# Nanobody design against ribosomal protein L6

The target is 50S ribosomal protein L6 from Gammaproteobacteria.

Target sequence: MSRVVKAPVTLPNGVSVTLNDRQVEVKGKNGTMSLHLHELVELKQEDDAIIFSPAVDSQEAMMHTGTMRALVNNYVTGVNEGV

Starting nanobody (both chains are numbered sequentially, without an antibody scheme): QVQLQESGGGLVQAGGSLTLSCAVSGLTSSPYAMGWFRQAPGKEREFVAAIFRLEGYTYYTDSVKGRFTISRDNAKNTVFLQMNSLKPEDTAVYYCAARVRSNGKPVTDGDGYDYWGQGTQVTVSS

In silico complex, binder last:
Amino acid sequence: MSRVVKAPVTLPNGVSVTLNDRQVEVKGKNGTMSLHLHELVELKQEDDAIIFSPAVDSQEAMMHTGTMRALVNNYVTGVNEGV
Amino acid sequence: QVQLQESGGGLVQAGGSLTLSCAVSGLTSSPYAMGWFRQAPGKEREFVAAIFRLEGYTYYTDSVKGRFTISRDNAKNTVFLQMNSLKPEDTAVYYCAARVRSNGKPVTDGDGYDYWGQGTQVTVSS
């Protein structure tokens, strides 16, 4: 099964993301939100975007990658625009 | 300073078994993934198996599935590779490697590993 890379999450100005010991922290002007990065998911920040990819070539890893991307994308919106 | 030390290599007849171990020292926390790679003379290093820290997920290259089992003792920062039904094509230097940082690379990509051992020779005679 081929490795699948999800579309990048673009970070607006003023939003930052850090990864420390599998804890993803999303910080912006309207707050800070955090979540645990799943073991089967890799995260790489390039410039103003975050790239999620599966750590292994499996359907389980791909599903978790999609979920992590969706959650982080929602957090980016939340800390940037408010709820 | 971080050190990874493999042991358990040796000479074994085809069909036999060996258990490799890899001890990690010098790290303040367990790596979130550990892997085994191997390199035969004149060939590129190839992925063998990986294991993750929290849920214990494992992943194997196709040629070793059902024959090799990776396991981990997180309390001792030690990883094991049980190799059964060994074949002459399993002959190689086996390296353990540790991954402590997420860098966007799959566990099969050796460039994603932060620390490497010196290797242990496994020779399988026909």

All structures and binding effects described here are computed predictions, not laboratory measurements.

## 1. p.Pro106Lys

The mutant p.Pro106Lys is predicted to bind more tightly than the starting nanobody. In the binder's CDR3, proline rests against target Arg3, whereas lysine lies along target Ala55 and Asp57 and forms a salt bridge with the latter. The gain could come from this charge pairing or from removing a rigid proline. This mutant becomes the current lead.

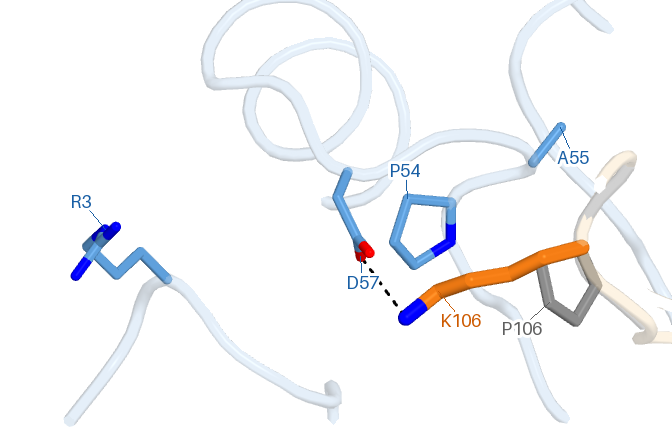
The p.Pro106Lys site, with the old side chain gray, the new one orange, and target Arg3, Ala55 and Asp57 blue. Only one of the repeated predictions is pictured each time, with dashes for its possible hydrogen bonds; a bond that most other predictions lack is treated as absent in the text.

## 2. p.Arg99Glu + p.Asn103Lys

Predicted affinity falls sharply with p.Arg99Glu + p.Asn103Lys. In the current lead, both CDR3 residues engage target Glu42, Arg99 by a salt bridge and Asn103 through its backbone. The mutant cannot be placed reliably on the target. Repulsion between the new glutamate and target Glu42 is a plausible cause, though the lysine may contribute.

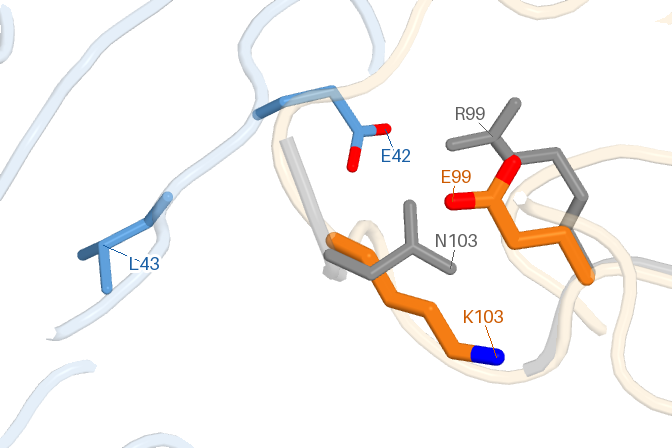
The p.Arg99Glu + p.Asn103Lys mutant laid onto the earlier pose, beside target Glu42 and Leu43.

## 3. p.Val107Pro

With p.Val107Pro, the nanobody ranks far lower. Val107 in CDR3 makes a main-chain hydrogen bond with the backbone of target Ala55, and the mutant has no convincing bound arrangement. Proline lacks an amide hydrogen and restricts the backbone, either of which could disrupt this pairing.

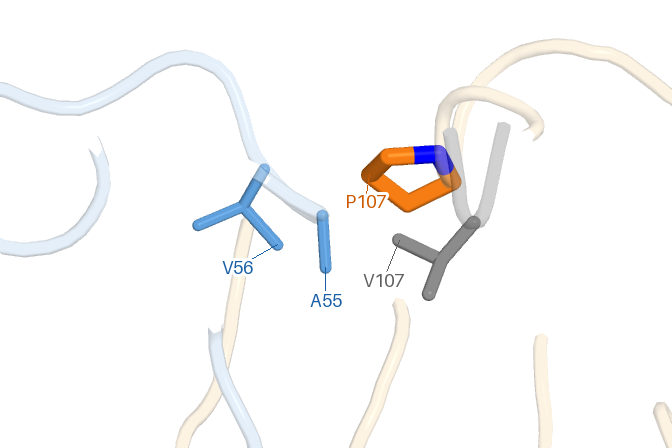
The p.Val107Pro site with target Ala55 and Val56.

## 4. p.Gly104His

The substitution p.Gly104His gives a predicted loss. The backbone of Gly104 in CDR3 hydrogen-bonds to target Glu42 and Ser53, and histidine trades these bonds for contact with target Lys44. Nearby, binder Ser102 releases the backbone of target Leu43 and gains contacts with target Leu19 and Arg22, suggesting that the loop shifts to accommodate the ring.

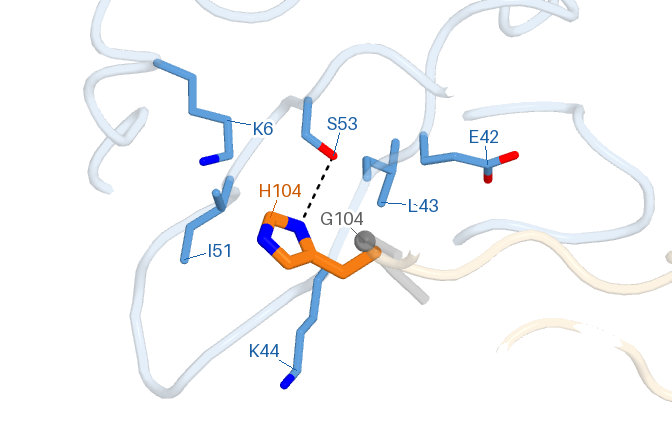
The p.Gly104His site with target Glu42, Lys44 and Ser53.

## 5. p.Phe52His

The p.Phe52His mutant is expected to be a much weaker binder. Phe52 in CDR2 nestles against target Glu39, Leu40, Ala55 and Val56, a largely nonpolar patch. With histidine, the prediction settles on no trustworthy complex, probably because the smaller, polar ring covers this patch poorly.

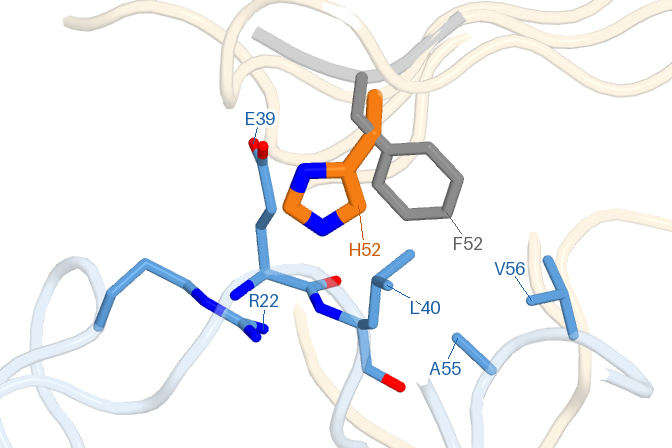
The p.Phe52His mutant overlaid on the earlier pose, with target Glu39, Leu40, Ala55 and Val56.

## 6. p.Gly104Ser

Predicted affinity falls with p.Gly104Ser. Like histidine, serine touches target Lys44 and gives up the backbone bonds to target Glu42 and Ser53. Since even a small side chain does this, the bonds may depend on a conformation that glycine adopts most easily.

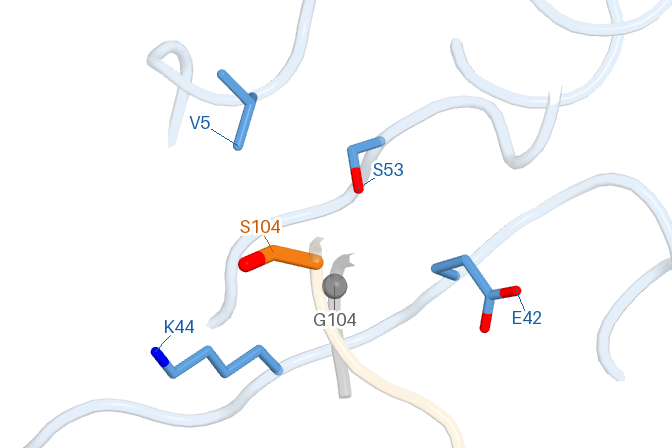
The p.Gly104Ser site with target Glu42, Lys44 and Ser53.

## 7. p.Glu55Asp + p.Arg99Tyr

The combination p.Glu55Asp + p.Arg99Tyr ranks lower than the current lead. In CDR2, Asp55 keeps the backbone bond to target Glu39 but brings its own negative charge close to it. Tyr99 replaces the salt bridge to target Glu42 with a hydrogen bond, and binder Ser102 and Asn103 lose bonds to the same target strand. Either substitution could be responsible, and new contacts elsewhere do not compensate.

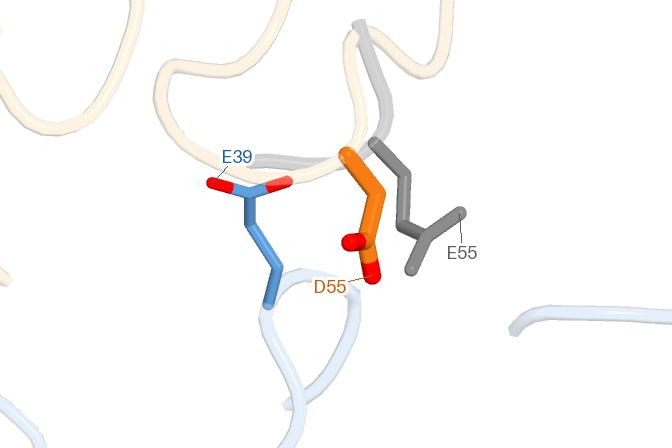
The p.Glu55Asp site with target Glu39.

## 8. p.Tyr57Phe + p.Gly104Leu

Predicted affinity is essentially unchanged by p.Tyr57Phe + p.Gly104Leu. In CDR2, Phe57 stays against target His38, Leu40 and Glu60 but lacks the hydroxyl that bonded to Glu60. Leu104 loses glycine's backbone bonds and settles against target Leu43, Lys44 and Ile51. This broader nonpolar contact may repay a cost that histidine and serine could not, although leucine is not tested alone. The current lead stays.

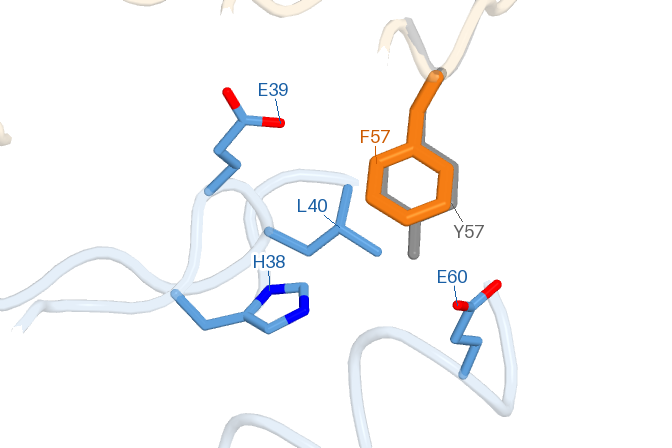
The p.Tyr57Phe site with target His38, Leu40 and Glu60.

## 9. p.Ser102Arg + p.Lys106Gly

The mutant p.Ser102Arg + p.Lys106Gly ranks level with the current lead, which is kept. In CDR3, Ser102 hydrogen-bonds to target Glu42 and the Leu43 backbone. Arginine instead reaches target Leu19, Leu37 and the Val41 backbone, near the like charge of target Arg22. Gly106 gives up the salt bridge to target Asp57. The effects may cancel, or both may be small.

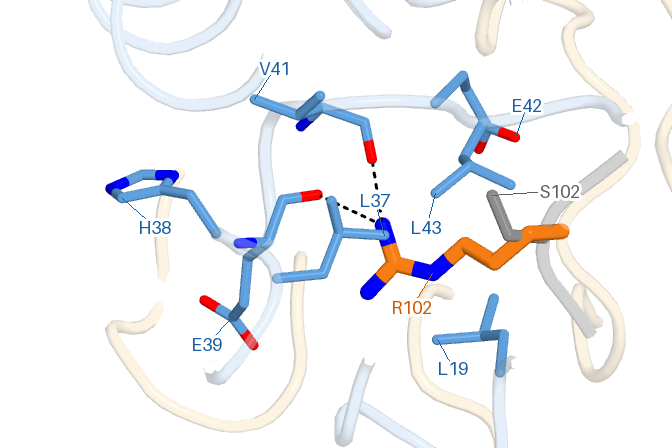
The p.Ser102Arg site with target Leu19, Leu37, Val41, Glu42 and Leu43.

## 10. p.Tyr57Arg

With p.Tyr57Arg, predicted binding holds steady. Arginine keeps the contact with target Leu40 and forms salt bridges with target Glu39 and Glu60. However, the ring's contact with target His38 disappears, as does the backbone bond from binder Arg53 to target Glu39. Charge pairing seems only to offset these losses, and tyrosine is retained.

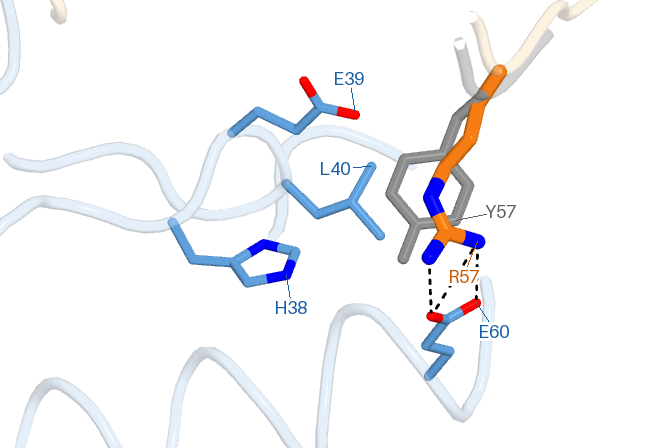
The p.Tyr57Arg site with target His38, Glu39, Leu40 and Glu60.

## 11. p.Tyr32Phe + p.Tyr57Trp

A predicted loss follows p.Tyr32Phe + p.Tyr57Trp. In CDR1, Phe32 still leans on target Arg22 but cannot hydrogen-bond to target Glu42. Trp57 touches target Leu40 and Glu60, losing the bond to Glu60 and the contacts with His38 and Glu39. Position 57 has tolerated other residues, which casts suspicion on the missing Tyr32 hydroxyl, but tryptophan may also fit badly.

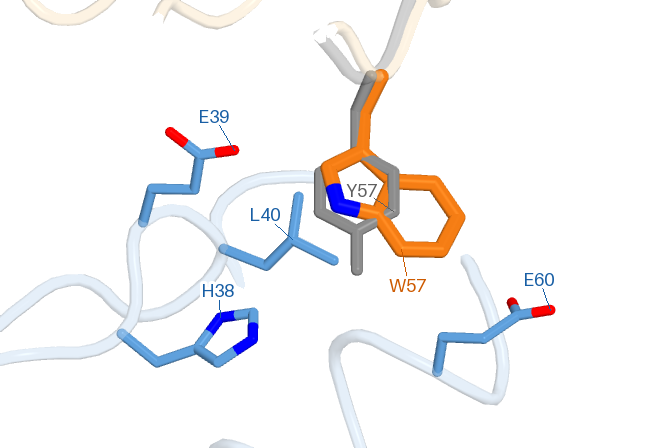
The p.Tyr57Trp site with target His38, Glu39, Leu40 and Glu60.

## 12. p.Leu54Glu + p.Asn103Ser

Predicted affinity rises with p.Leu54Glu + p.Asn103Ser. In CDR2, Glu54 keeps leucine's backbone bond to target Glu39 and adds a hydrogen bond and close contact with target His36, perhaps outweighing repulsion from Glu39. Ser103 preserves the backbone bond to target Glu42. Binder Arg53 also gains a salt bridge with target Asp21, and binder Lys106 shifts against target Pro54 and Val56. Neither substitution can be credited alone, and both are carried into the new current lead.

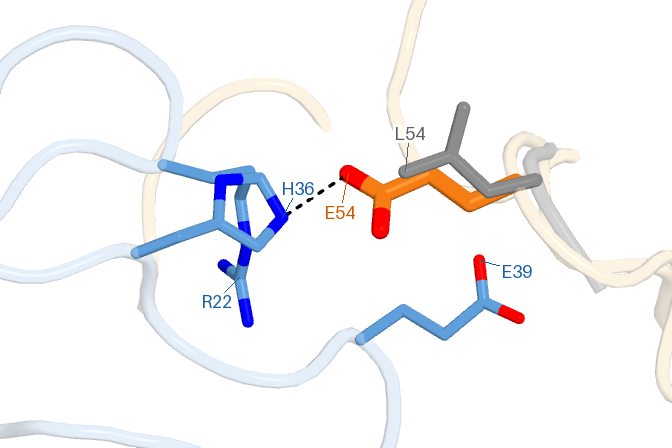
The p.Leu54Glu site with target Arg22, His36 and Glu39.

## 13. p.Ser103Glu

The p.Ser103Glu mutant is expected to bind about as well as the current lead. Both residues bond to target Glu42 through the backbone, which probably explains why the side chain matters little. Serine stays.

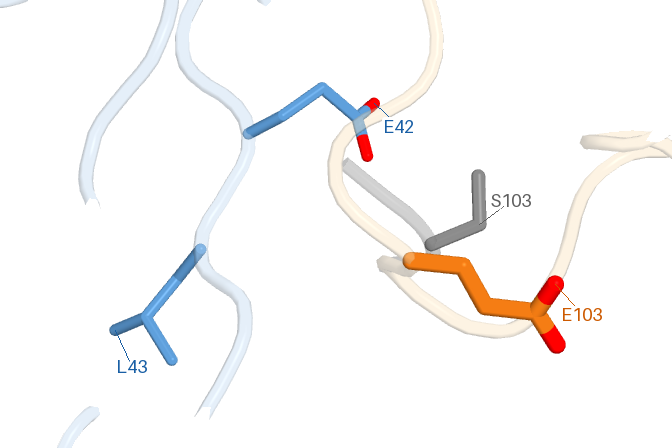
The p.Ser103Glu site with target Glu42 and Leu43.

## 14. p.Glu55Leu

The ranking is much the same after p.Glu55Leu. Leucine keeps the backbone bond to target Glu39 and rests against that residue, while binder Glu54 loses its own packing there. Position 55 appears not to need a charge, but the substitution is not adopted.

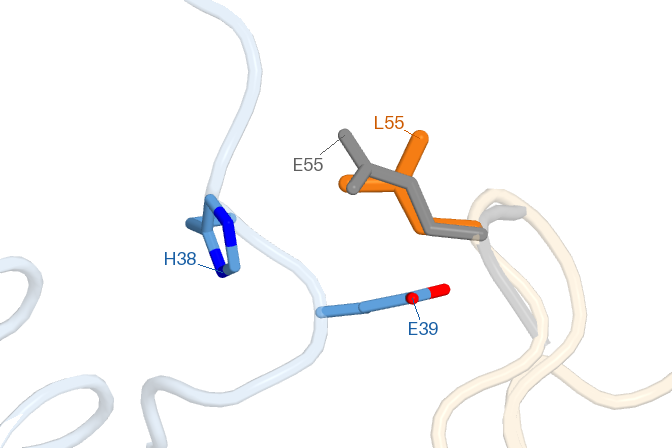
The p.Glu55Leu site with target His38 and Glu39.

## 15. p.Glu54Phe + p.Tyr57Phe

The mutant p.Glu54Phe + p.Tyr57Phe is predicted to bind more weakly. Phe54 still touches target His36 and Glu39 but cannot hydrogen-bond to the histidine. Phe57 loses the bond to target Glu60 and contact with target His38. Both rings remove polar interactions, so the loss may be shared.

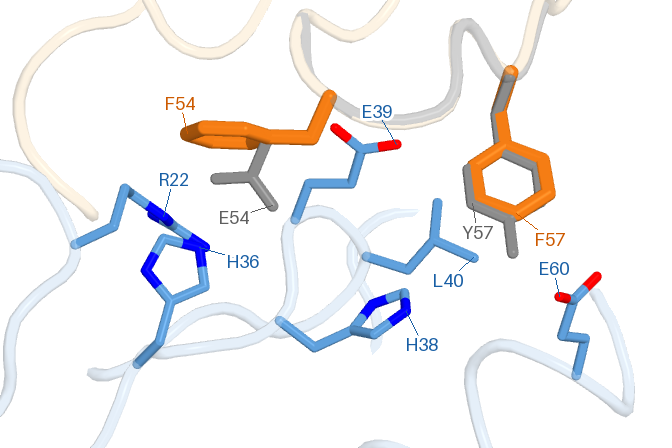
The p.Glu54Phe + p.Tyr57Phe sites with target His36, His38, Glu39, Leu40 and Glu60.

## 16. p.Glu54Asp + p.Ser102Phe

With p.Glu54Asp + p.Ser102Phe, the nanobody ranks lower. The shorter Asp54 no longer reaches target His36, yet remains near the negative charge of target Glu39. Phe102 exchanges serine's hydrogen bonds for contact with target Leu19, Arg22, Leu37 and Leu43, and binder Tyr32 loses its bond to target Glu42. The added packing apparently fails to cover these combined losses.

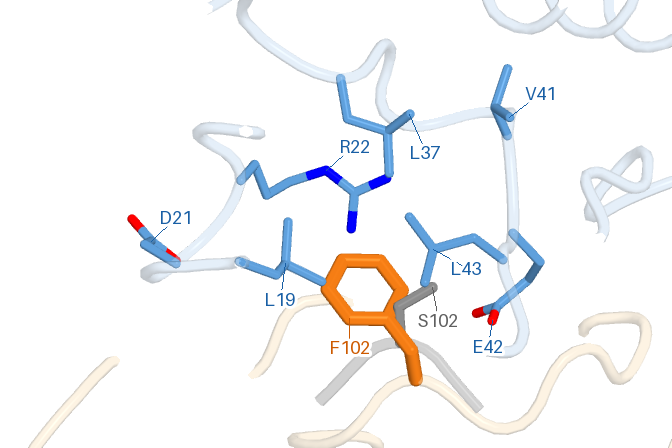
The p.Ser102Phe site with target Leu19, Arg22, Leu37, Glu42 and Leu43.

## 17. p.Lys106Gly

On its own, p.Lys106Gly leaves predicted affinity about where it was. Lysine lies against target Pro54 and Val56 and pairs with Asp57, whereas glycine only grazes target Arg3 and Ala55. The salt bridge thus seems dispensable, and the first mutant's gain may owe more to removing proline. The current lead keeps lysine.

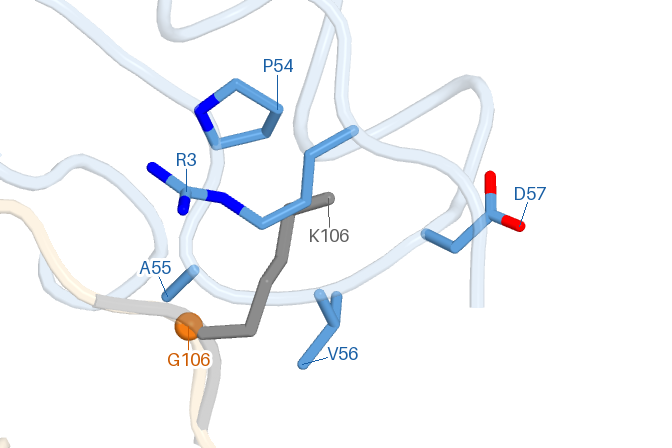
The p.Lys106Gly site with target Arg3, Pro54, Ala55, Val56 and Asp57.

## 18. p.Arg99Asn

The p.Arg99Asn mutant is expected to be a weaker binder. Short, neutral asparagine scarcely reaches target Glu42, so the salt bridge is lost, and binder Lys106 also slips off target Pro54 and Val56. Every mutant lacking Arg99 ranks lower, and this single substitution is the clearest evidence that its length and charge matter.

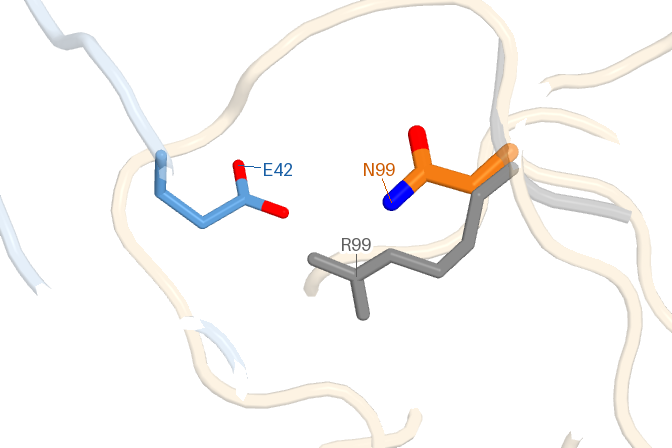
The p.Arg99Asn site with target Glu42.

## 19. p.Glu54Phe + p.Lys106Pro

Predicted affinity falls with p.Glu54Phe + p.Lys106Pro. Phe54 keeps its contacts with target Glu39 but leaves target His36. Pro106 returns to target Arg3, abandoning the Asp57 salt bridge, and binder Val107 loses contact with target Val56. The result fits the earlier findings at both positions without separating them.

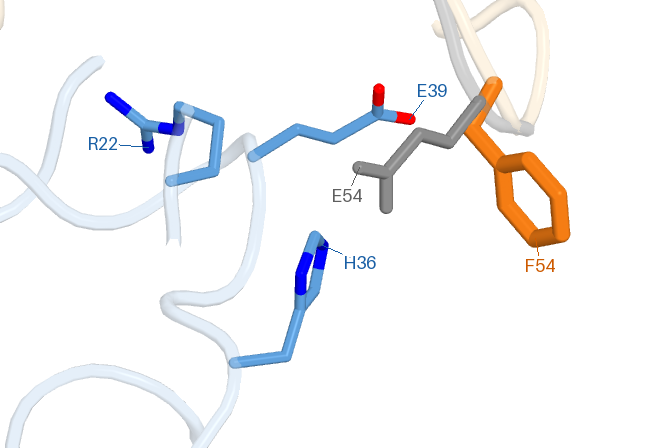
The p.Glu54Phe site with target Arg22, His36 and Glu39.

## The final design and what the target wants

The best design is mutant 12, which carries p.Leu54Glu + p.Asn103Ser + p.Pro106Lys. It ranks far higher than the starting nanobody, and its modelled interface is of moderate confidence.

Final sequence: QVQLQESGGGLVQAGGSLTLSCAVSGLTSSPYAMGWFRQAPGKEREFVAAIFREEGYTYYTDSVKGRFTISRDNAKNTVFLQMNSLKPEDTAVYYCAARVRSSGKKVTDGDGYDYWGQGTQVTVSS

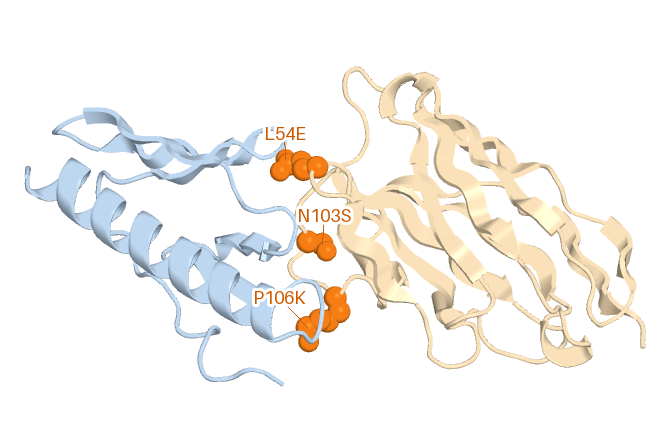
The final complex, with the target pale blue, the binder pale orange, and side chains that differ from the start as orange spheres.

The predictions favor a binder with a nonpolar ring, Phe52, over target Leu40, Ala55 and Val56, and a long positive side chain, Arg99, paired with target Glu42. They also favor Val107, whose backbone pairs with target Ala55, and glycine at binder position 104 for backbone bonding to target Glu42. On evidence from paired substitutions only, binder position 54 suits a glutamate long enough to reach target His36, and position 32 a tyrosine that bonds to target Glu42.

There is more freedom at binder positions 55 and 103, which bond through the backbone. Position 57 accepts tyrosine or arginine beside target Glu60, and position 106 accepts lysine or glycine. The predictions argue against proline at binder positions 106 and 107, histidine at 52, histidine or serine at 104, and giving up the positive charge at 99.